Designing a minibinder for a bacterial pyridoxal phosphate homeostasis protein

The surface our minibinder covers on this bacterial pyridoxal phosphate homeostasis protein is mostly loops, rich in lysines and polar side chains, with a few hydrophobic footholds.

Here is the target: MIEQNYNHIQKLICTAKTQYNRENENISLLAVSKKQPLTAIKEAYNLGQLDFGENFVQEGVEKIKELNNKNINWHFIGHIQSNKTRLISENFDWVHTVDRIKIAERLSKQRPEHANNLNICIQINVDDEKTKSGIDIKNVFDLCYVIDELPNLNLRGLMCLPMTRSDHEQQRQPFKVLKKLYEHLNKERFHLDTLSMGMTNDFSAAIQEGSTIIRIGTALFGPRDKS

And here is the starting binder: MTEEEKEKRKLEILPLVKELFKEYGYDSDDDDLDKSQVYSVFLDYLEEKGIDLDELLEEIDEDELESIFFYYSYYGDDEDKIKEFKKSLR

Structure prediction before any mutation:
Amino acid sequence: MIEQNYNHIQKLICTAKTQYNRENENISLLAVSKKQPLTAIKEAYNLGQLDFGENFVQEGVEKIKELNNKNINWHFIGHIQSNKTRLISENFDWVHTVDRIKIAERLSKQRPEHANNLNICIQINVDDEKTKSGIDIKNVFDLCYVIDELPNLNLRGLMCLPMTRSDHEQQRQPFKVLKKLYEHLNKERFHLDTLSMGMTNDFSAAIQEGSTIIRIGTALFGPRDKS
Amino acid sequence: MTEEEKEKRKLEILPLVKELFKEYGYDSDDDDLDKSQVYSVFLDYLEEKGIDLDELLEEIDEDELESIFFYYSYYGDDEDKIKEFKKSLR
């Protein structure tokens, strides 16, 4: 099941890349492994998957330590709890969900000196709802500036988690917002190379708008065991 | 505040998170659910239930309140995990 799903997803990504004239670009699949057993992660790894995303710090750290596989790139894609920043900074390679200065400062301070720099995406609120996750667009420049000056971090790009939309053109709208912001920041002074956007139901629209990381969970691993 | 009193307060929060999820129809397995947004809703919900948030945060650590909420938001549909978590609060 995982092999069939993996091959199918890779074909769909390839098709979207060709459709939108991005066939020569690298677009990464991030396997969202939340609530998946180690055996499922090992199976995907043996198929060639190197990037895995985890939503909950304790579960993610347990998997990272037990697998102990230096070839895997571990991405934290969940809510960053203030008291868990040390575990994130010590164990992950990427964090997609930084949306405030205090968290960036803690991740920087808590990153081991001998580790590679922690790769950071800033999560942007691209919806009209004030209480949605992510930093407000009007505040993004200040956060970028702070992260760019912090040691032990690499500011790589932006991330969004837009409200669900079923229409392709509607799906594109939040991704256009993120792409526009990304281009603006790079015109100013930053050297972003990452747009983490697009999931199972909207990754084609995300690829059309320049996504570099697609996040896929149950479409790869199958339904999660709920008991 | 004693450790026993903190434990009691922490155990009283978990049912409130469960009640919020049930009342608003939230699903801990929903990949599209913005759980940080739900946390903001939860804080308002506490005040709707007559719980003074400032007083509560003097009684328990804000980090502990956040930890209880996000654990439930992630594992809320897993009865064994919730049972294990309750033990860790004691």

All structures and binding changes come from a model's assessment of each variant's interface, not from measurement.

The binder brings an acidic loop and two helices to this surface. Each design makes its substitutions in the best design so far.

We begin with V to R at position 41, which is predicted to weaken binding. Neither side chain holds a steady contact, though the binder's E66 stops resting against target Q81, so the cost may be indirect. Valine stays.

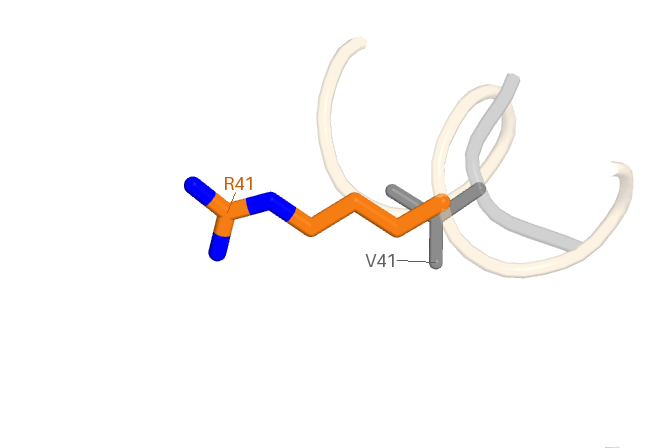
V to R at position 41, old side chain gray and new orange, with no target residue (blue in other close-ups) near enough to draw. Each close-up shows one of several predicted models, with close polar atoms joined by dashes; the discussion ignores those that don't recur across predictions.

Next, K to E at position 35 is predicted to boost binding. The binder's lysine sits near target K34, like charge against like. Glutamate only grazes the target, so relief of repulsion is the likely benefit. Meanwhile, binder D31 trades its salt bridge with target K34 for hydrogen bonds to T218. We carry this forward.

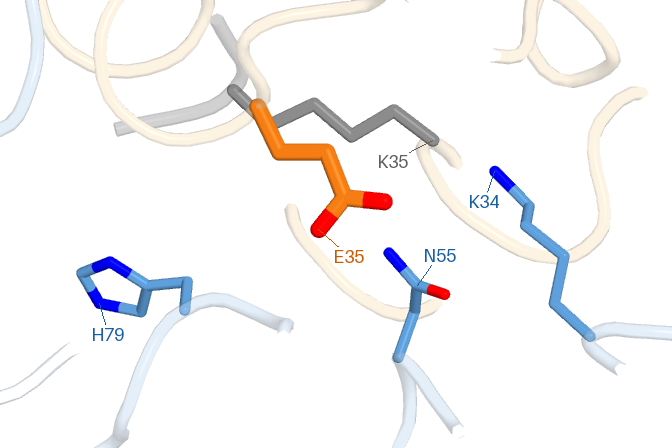
K to E at position 35, with target K34, N55 and H79.

With D to N at position 34, predicted binding is weaker. Asparagine is similar in shape but uncharged, and it loses the salt bridge to target K132 and the hydrogen bond to the backbone of S133. The charge seems to matter, and aspartate stays.

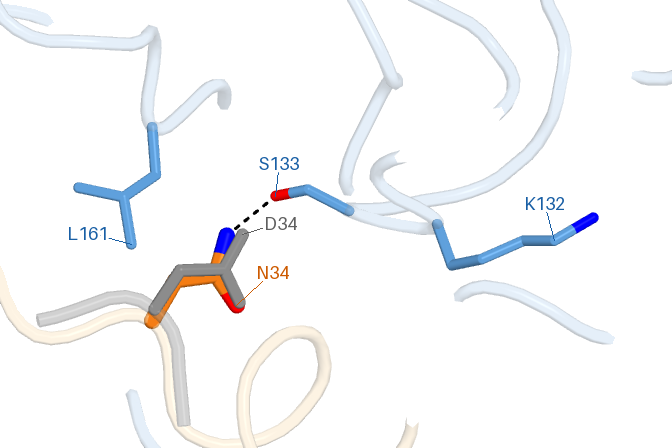
D to N at position 34, with target K132, S133 and L161.

Pairing D to Q at position 32 with Q to T at position 37 is expected to hurt. Residue 32 still lies against target M199, but the shorter threonine loses glutamine's hydrogen bond to target T131 and most of its packing. That may be the cost, though the pair leaves it unresolved. We keep neither.

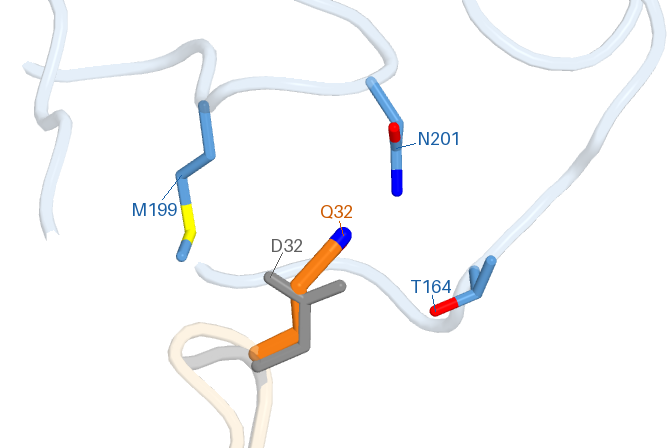
D to Q at position 32, with target T164, M199 and N201.

Now take D to N at position 32 with S to I at position 40. The predicted effect is positive. Asparagine loosens the contact with target M199, while isoleucine sits against target T131 as serine does. More nonpolar surface may suit that threonine's methyl group, but we cannot divide the credit. This becomes the best design so far.

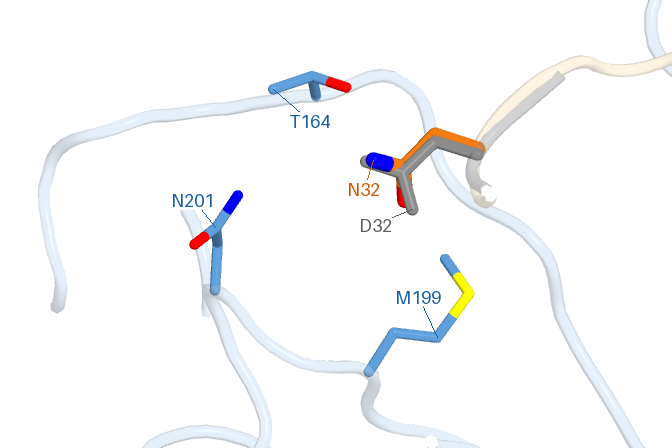
D to N at position 32, with target T164, M199 and N201.

N to E at position 32 leaves predicted binding about the same. Glutamate adds a hydrogen bond to target T164 and packs against M199, to no evident benefit, so asparagine remains.

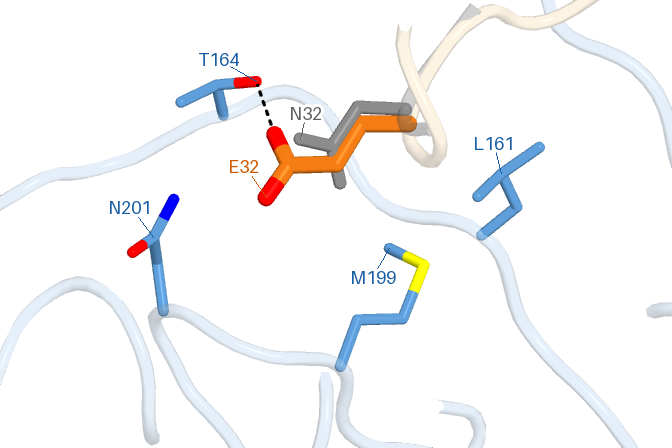
N to E at position 32, with target L161, T164, M199 and N201.

S to N at position 36 is predicted to diminish binding. Serine hydrogen-bonds to target H79; asparagine still touches the histidine but loses that bond. Its extra bulk may fit poorly, and we retain serine.

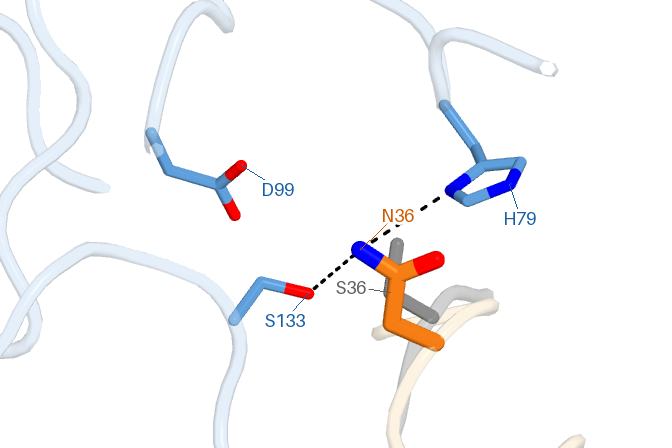
S to N at position 36, with target H79, D99 and S133.

For D to Q at position 27 with D to P at position 78, the predicted effect is strongly negative. Neither loop aspartate has a steady target partner, yet the variant cannot be placed reliably on the target. Contacts do not explain this; proline might distort the backbone, or the lost negative charge might matter. Both are dropped.

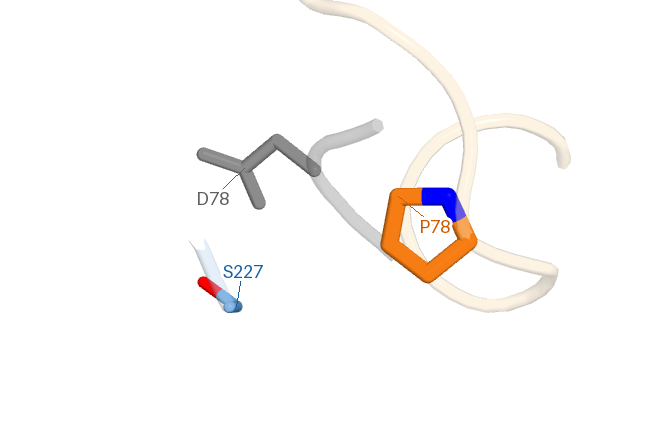
D to P at position 78, laid onto the earlier design's pose, with target S227.

Together, Q to S at position 37 and S to D at position 67 are predicted to strengthen binding. At 37, a hydrogen bond to the side chain of target T131 gives way to bonds with the backbone of T131 and S133. At 67, a glancing contact becomes a hydrogen bond to target Q81 and a salt bridge with K84. Either could contribute, and both enter the best design so far.

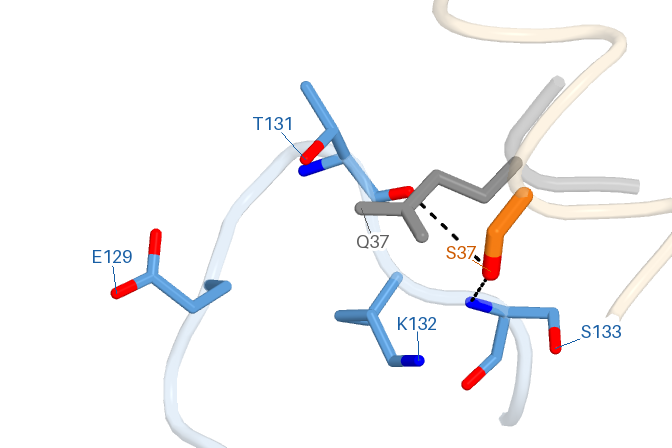
Q to S at position 37, with target E129, T131, K132 and S133.

N to E at position 32 with S to G at position 36 has little predicted effect. Glutamate settles against target M199, while glycine gives up the hydrogen bond to target H79. Binder E35 now bonds to that histidine's backbone, perhaps compensating. Neither substitution is adopted.

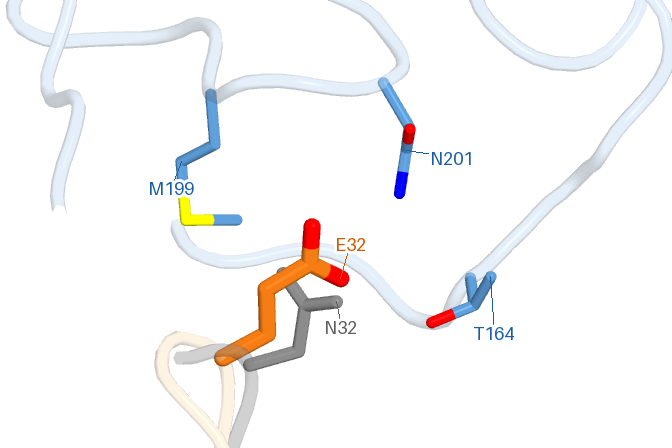
N to E at position 32, with target T164, M199 and N201.

After S to D at position 28 and E to L at position 35, predicted binding is weaker. Residue 28 exchanges hydrogen bonds to target K34 and K35 for a salt bridge with the latter. Leucine forfeits the salt bridge that glutamate by now makes with target K34, and binder D34 loses its bridge to K132. The losses apparently outweigh the gain, so we discard the pair.

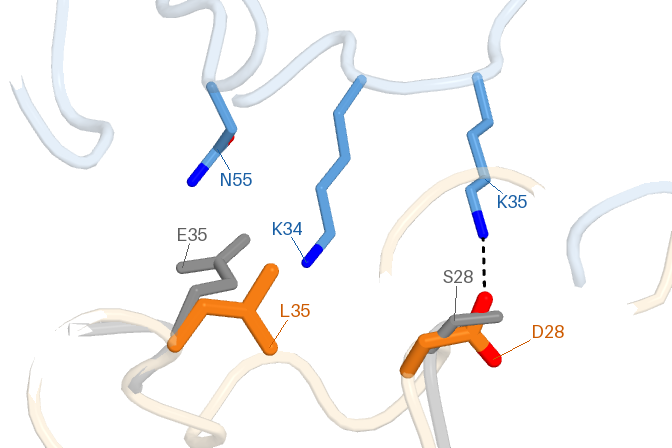
S to D at position 28 and E to L at position 35, with target K34, K35 and N55.

N to E at position 32, alone on the current background, is expected to make little difference. Hydrogen bonds form with target T164 and N201, but may merely replace bonds to water. Asparagine stays.

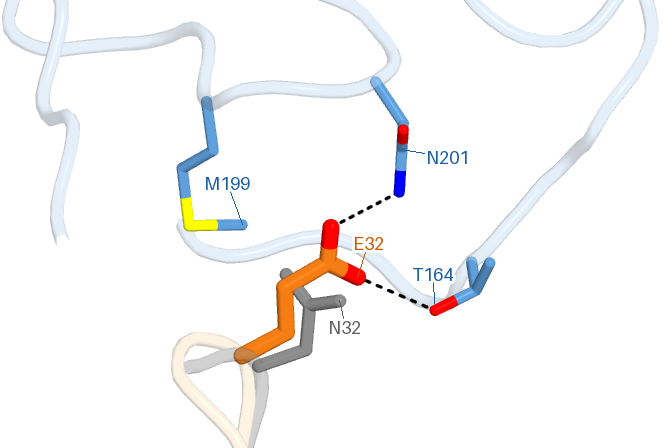
N to E at position 32, beside target T164, M199 and N201.

Combining S to G at position 36 with V to R at position 41 leaves predicted binding roughly level. The hydrogen bond to target H79 goes, while arginine bonds to target T131, which valine now simply leans on. These may offset each other, and we take neither.

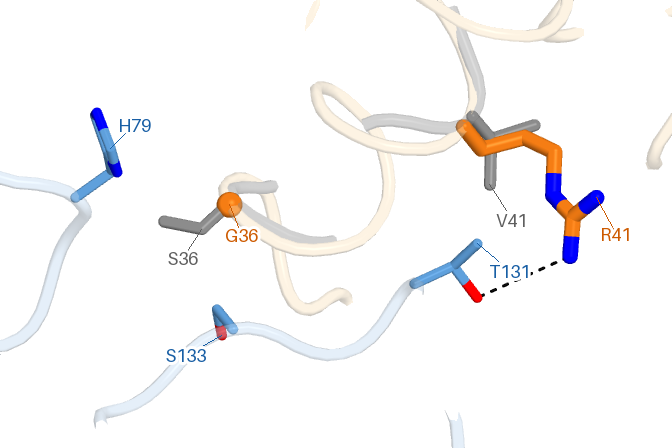
S to G at position 36 and V to R at position 41, with target H79, T131 and S133.

D to N at position 44 with F to W at position 70 is expected to hurt badly. Residue 44 still skims target T131, and tryptophan covers target H79 and Q81 as phenylalanine does. Binder S28 loses a backbone hydrogen bond to target K35, but that hardly explains so large a drop. Ring size or lost charge could be responsible; both substitutions are set aside.

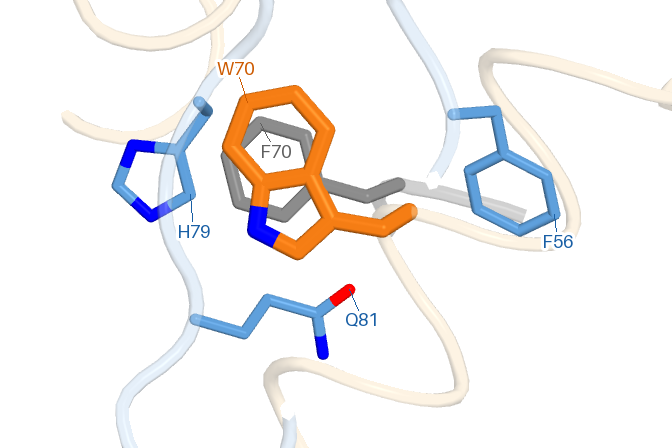
F to W at position 70, with target F56, H79 and Q81.

For D to E at position 67, the predicted effect is neutral. The longer acid preserves the hydrogen bond to target Q81 and the salt bridge with K84, suggesting that either length serves. We stay with aspartate.

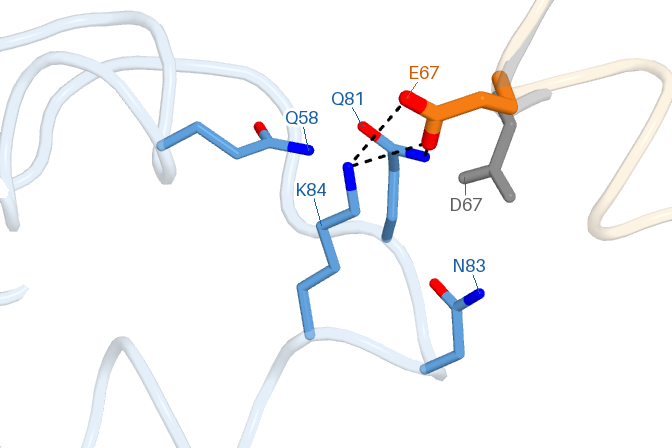
D to E at position 67, with target Q58, Q81, N83 and K84.

E to S at position 35 with Y to F at position 75 leaves predicted binding essentially unchanged. The salt bridge to target K34 and a hydrogen bond to target E59 disappear, but the ring still meets target F56. Both polar contacts appear dispensable here, though the pair is not carried forward.

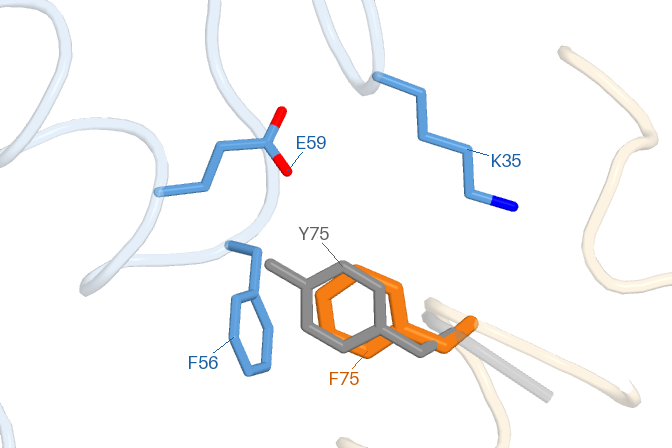
Y to F at position 75, with target K35, F56 and E59.

D to G at position 34 with Y to I at position 71 is predicted to diminish binding sharply. Glycine loses the salt bridge to target K132, the hydrogen bond to S133 and most contact with L161. Isoleucine still reaches target F56, without an aromatic ring. The earlier asparagine result points toward position 34, but both may contribute. Neither is kept.

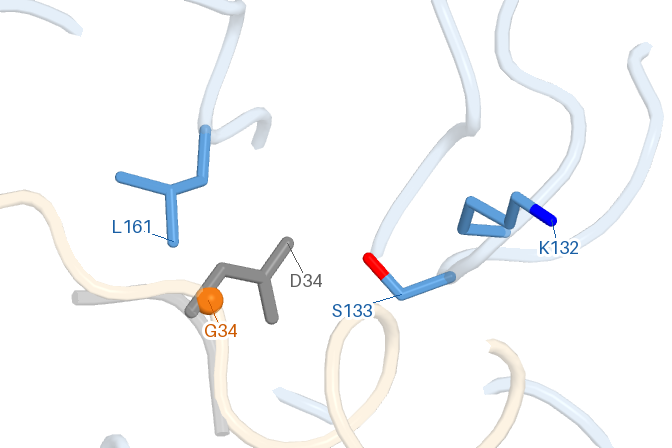
D to G at position 34, with target K132, S133 and L161.

With N to E at position 32 and S to E at position 36, the predicted effect is negative. Binder E32 repeats contacts that are neutral on their own, which implicates E36. That glutamate keeps the hydrogen bond to target H79 but approaches target D99, where repulsion is likely. We leave this pair behind.

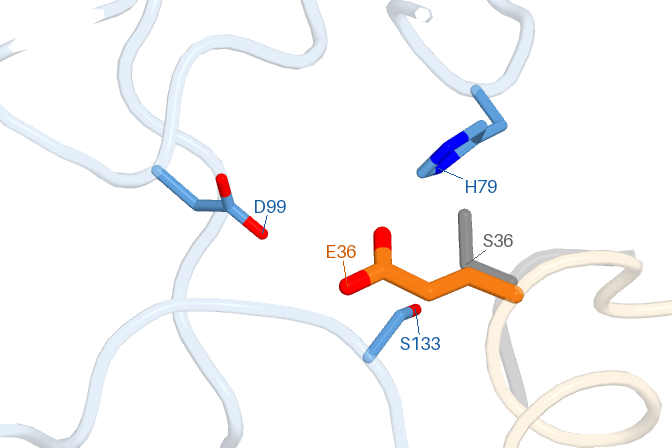
S to E at position 36, with target H79, D99 and S133.

The best design overall therefore carries N32, E35, S37, I40 and D67, with a confidently modelled interface and much stronger predicted binding than the start.

Here is its sequence: MTEEEKEKRKLEILPLVKELFKEYGYDSDDDNLDESSVYIVFLDYLEEKGIDLDELLEEIDEDELEDIFFYYSYYGDDEDKIKEFKKSLR

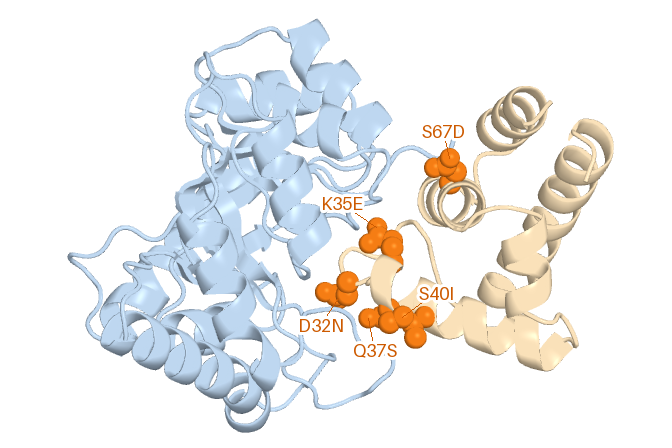
The final complex, target pale blue and binder pale orange, with side chains that differ from the start as orange spheres.

So what does this target want? The predictions favor acids facing its basic residues: binder D34 at target K132, and either acid at position 67 for target K84. Binder D29 and D31 pair with target K35 and R224, though neither is varied. At binder position 35, glutamate is preferred to lysine, and serine appears tolerated.

They also favor a small residue at binder position 36, with serine at 37 and isoleucine at 40 against the target loop around T131, while position 32 accepts asparagine or glutamate. The binder's aromatics supply the packing: F70 on target H79 and Q81, and Y71, Y74 and Y75 around target F56.

The predictions argue against neutralizing binder D34, enlarging residue 36, or placing like charges beside target K34 or D99. Tryptophan at binder position 70 and proline at 78 also deserve caution, although each is seen only alongside another substitution.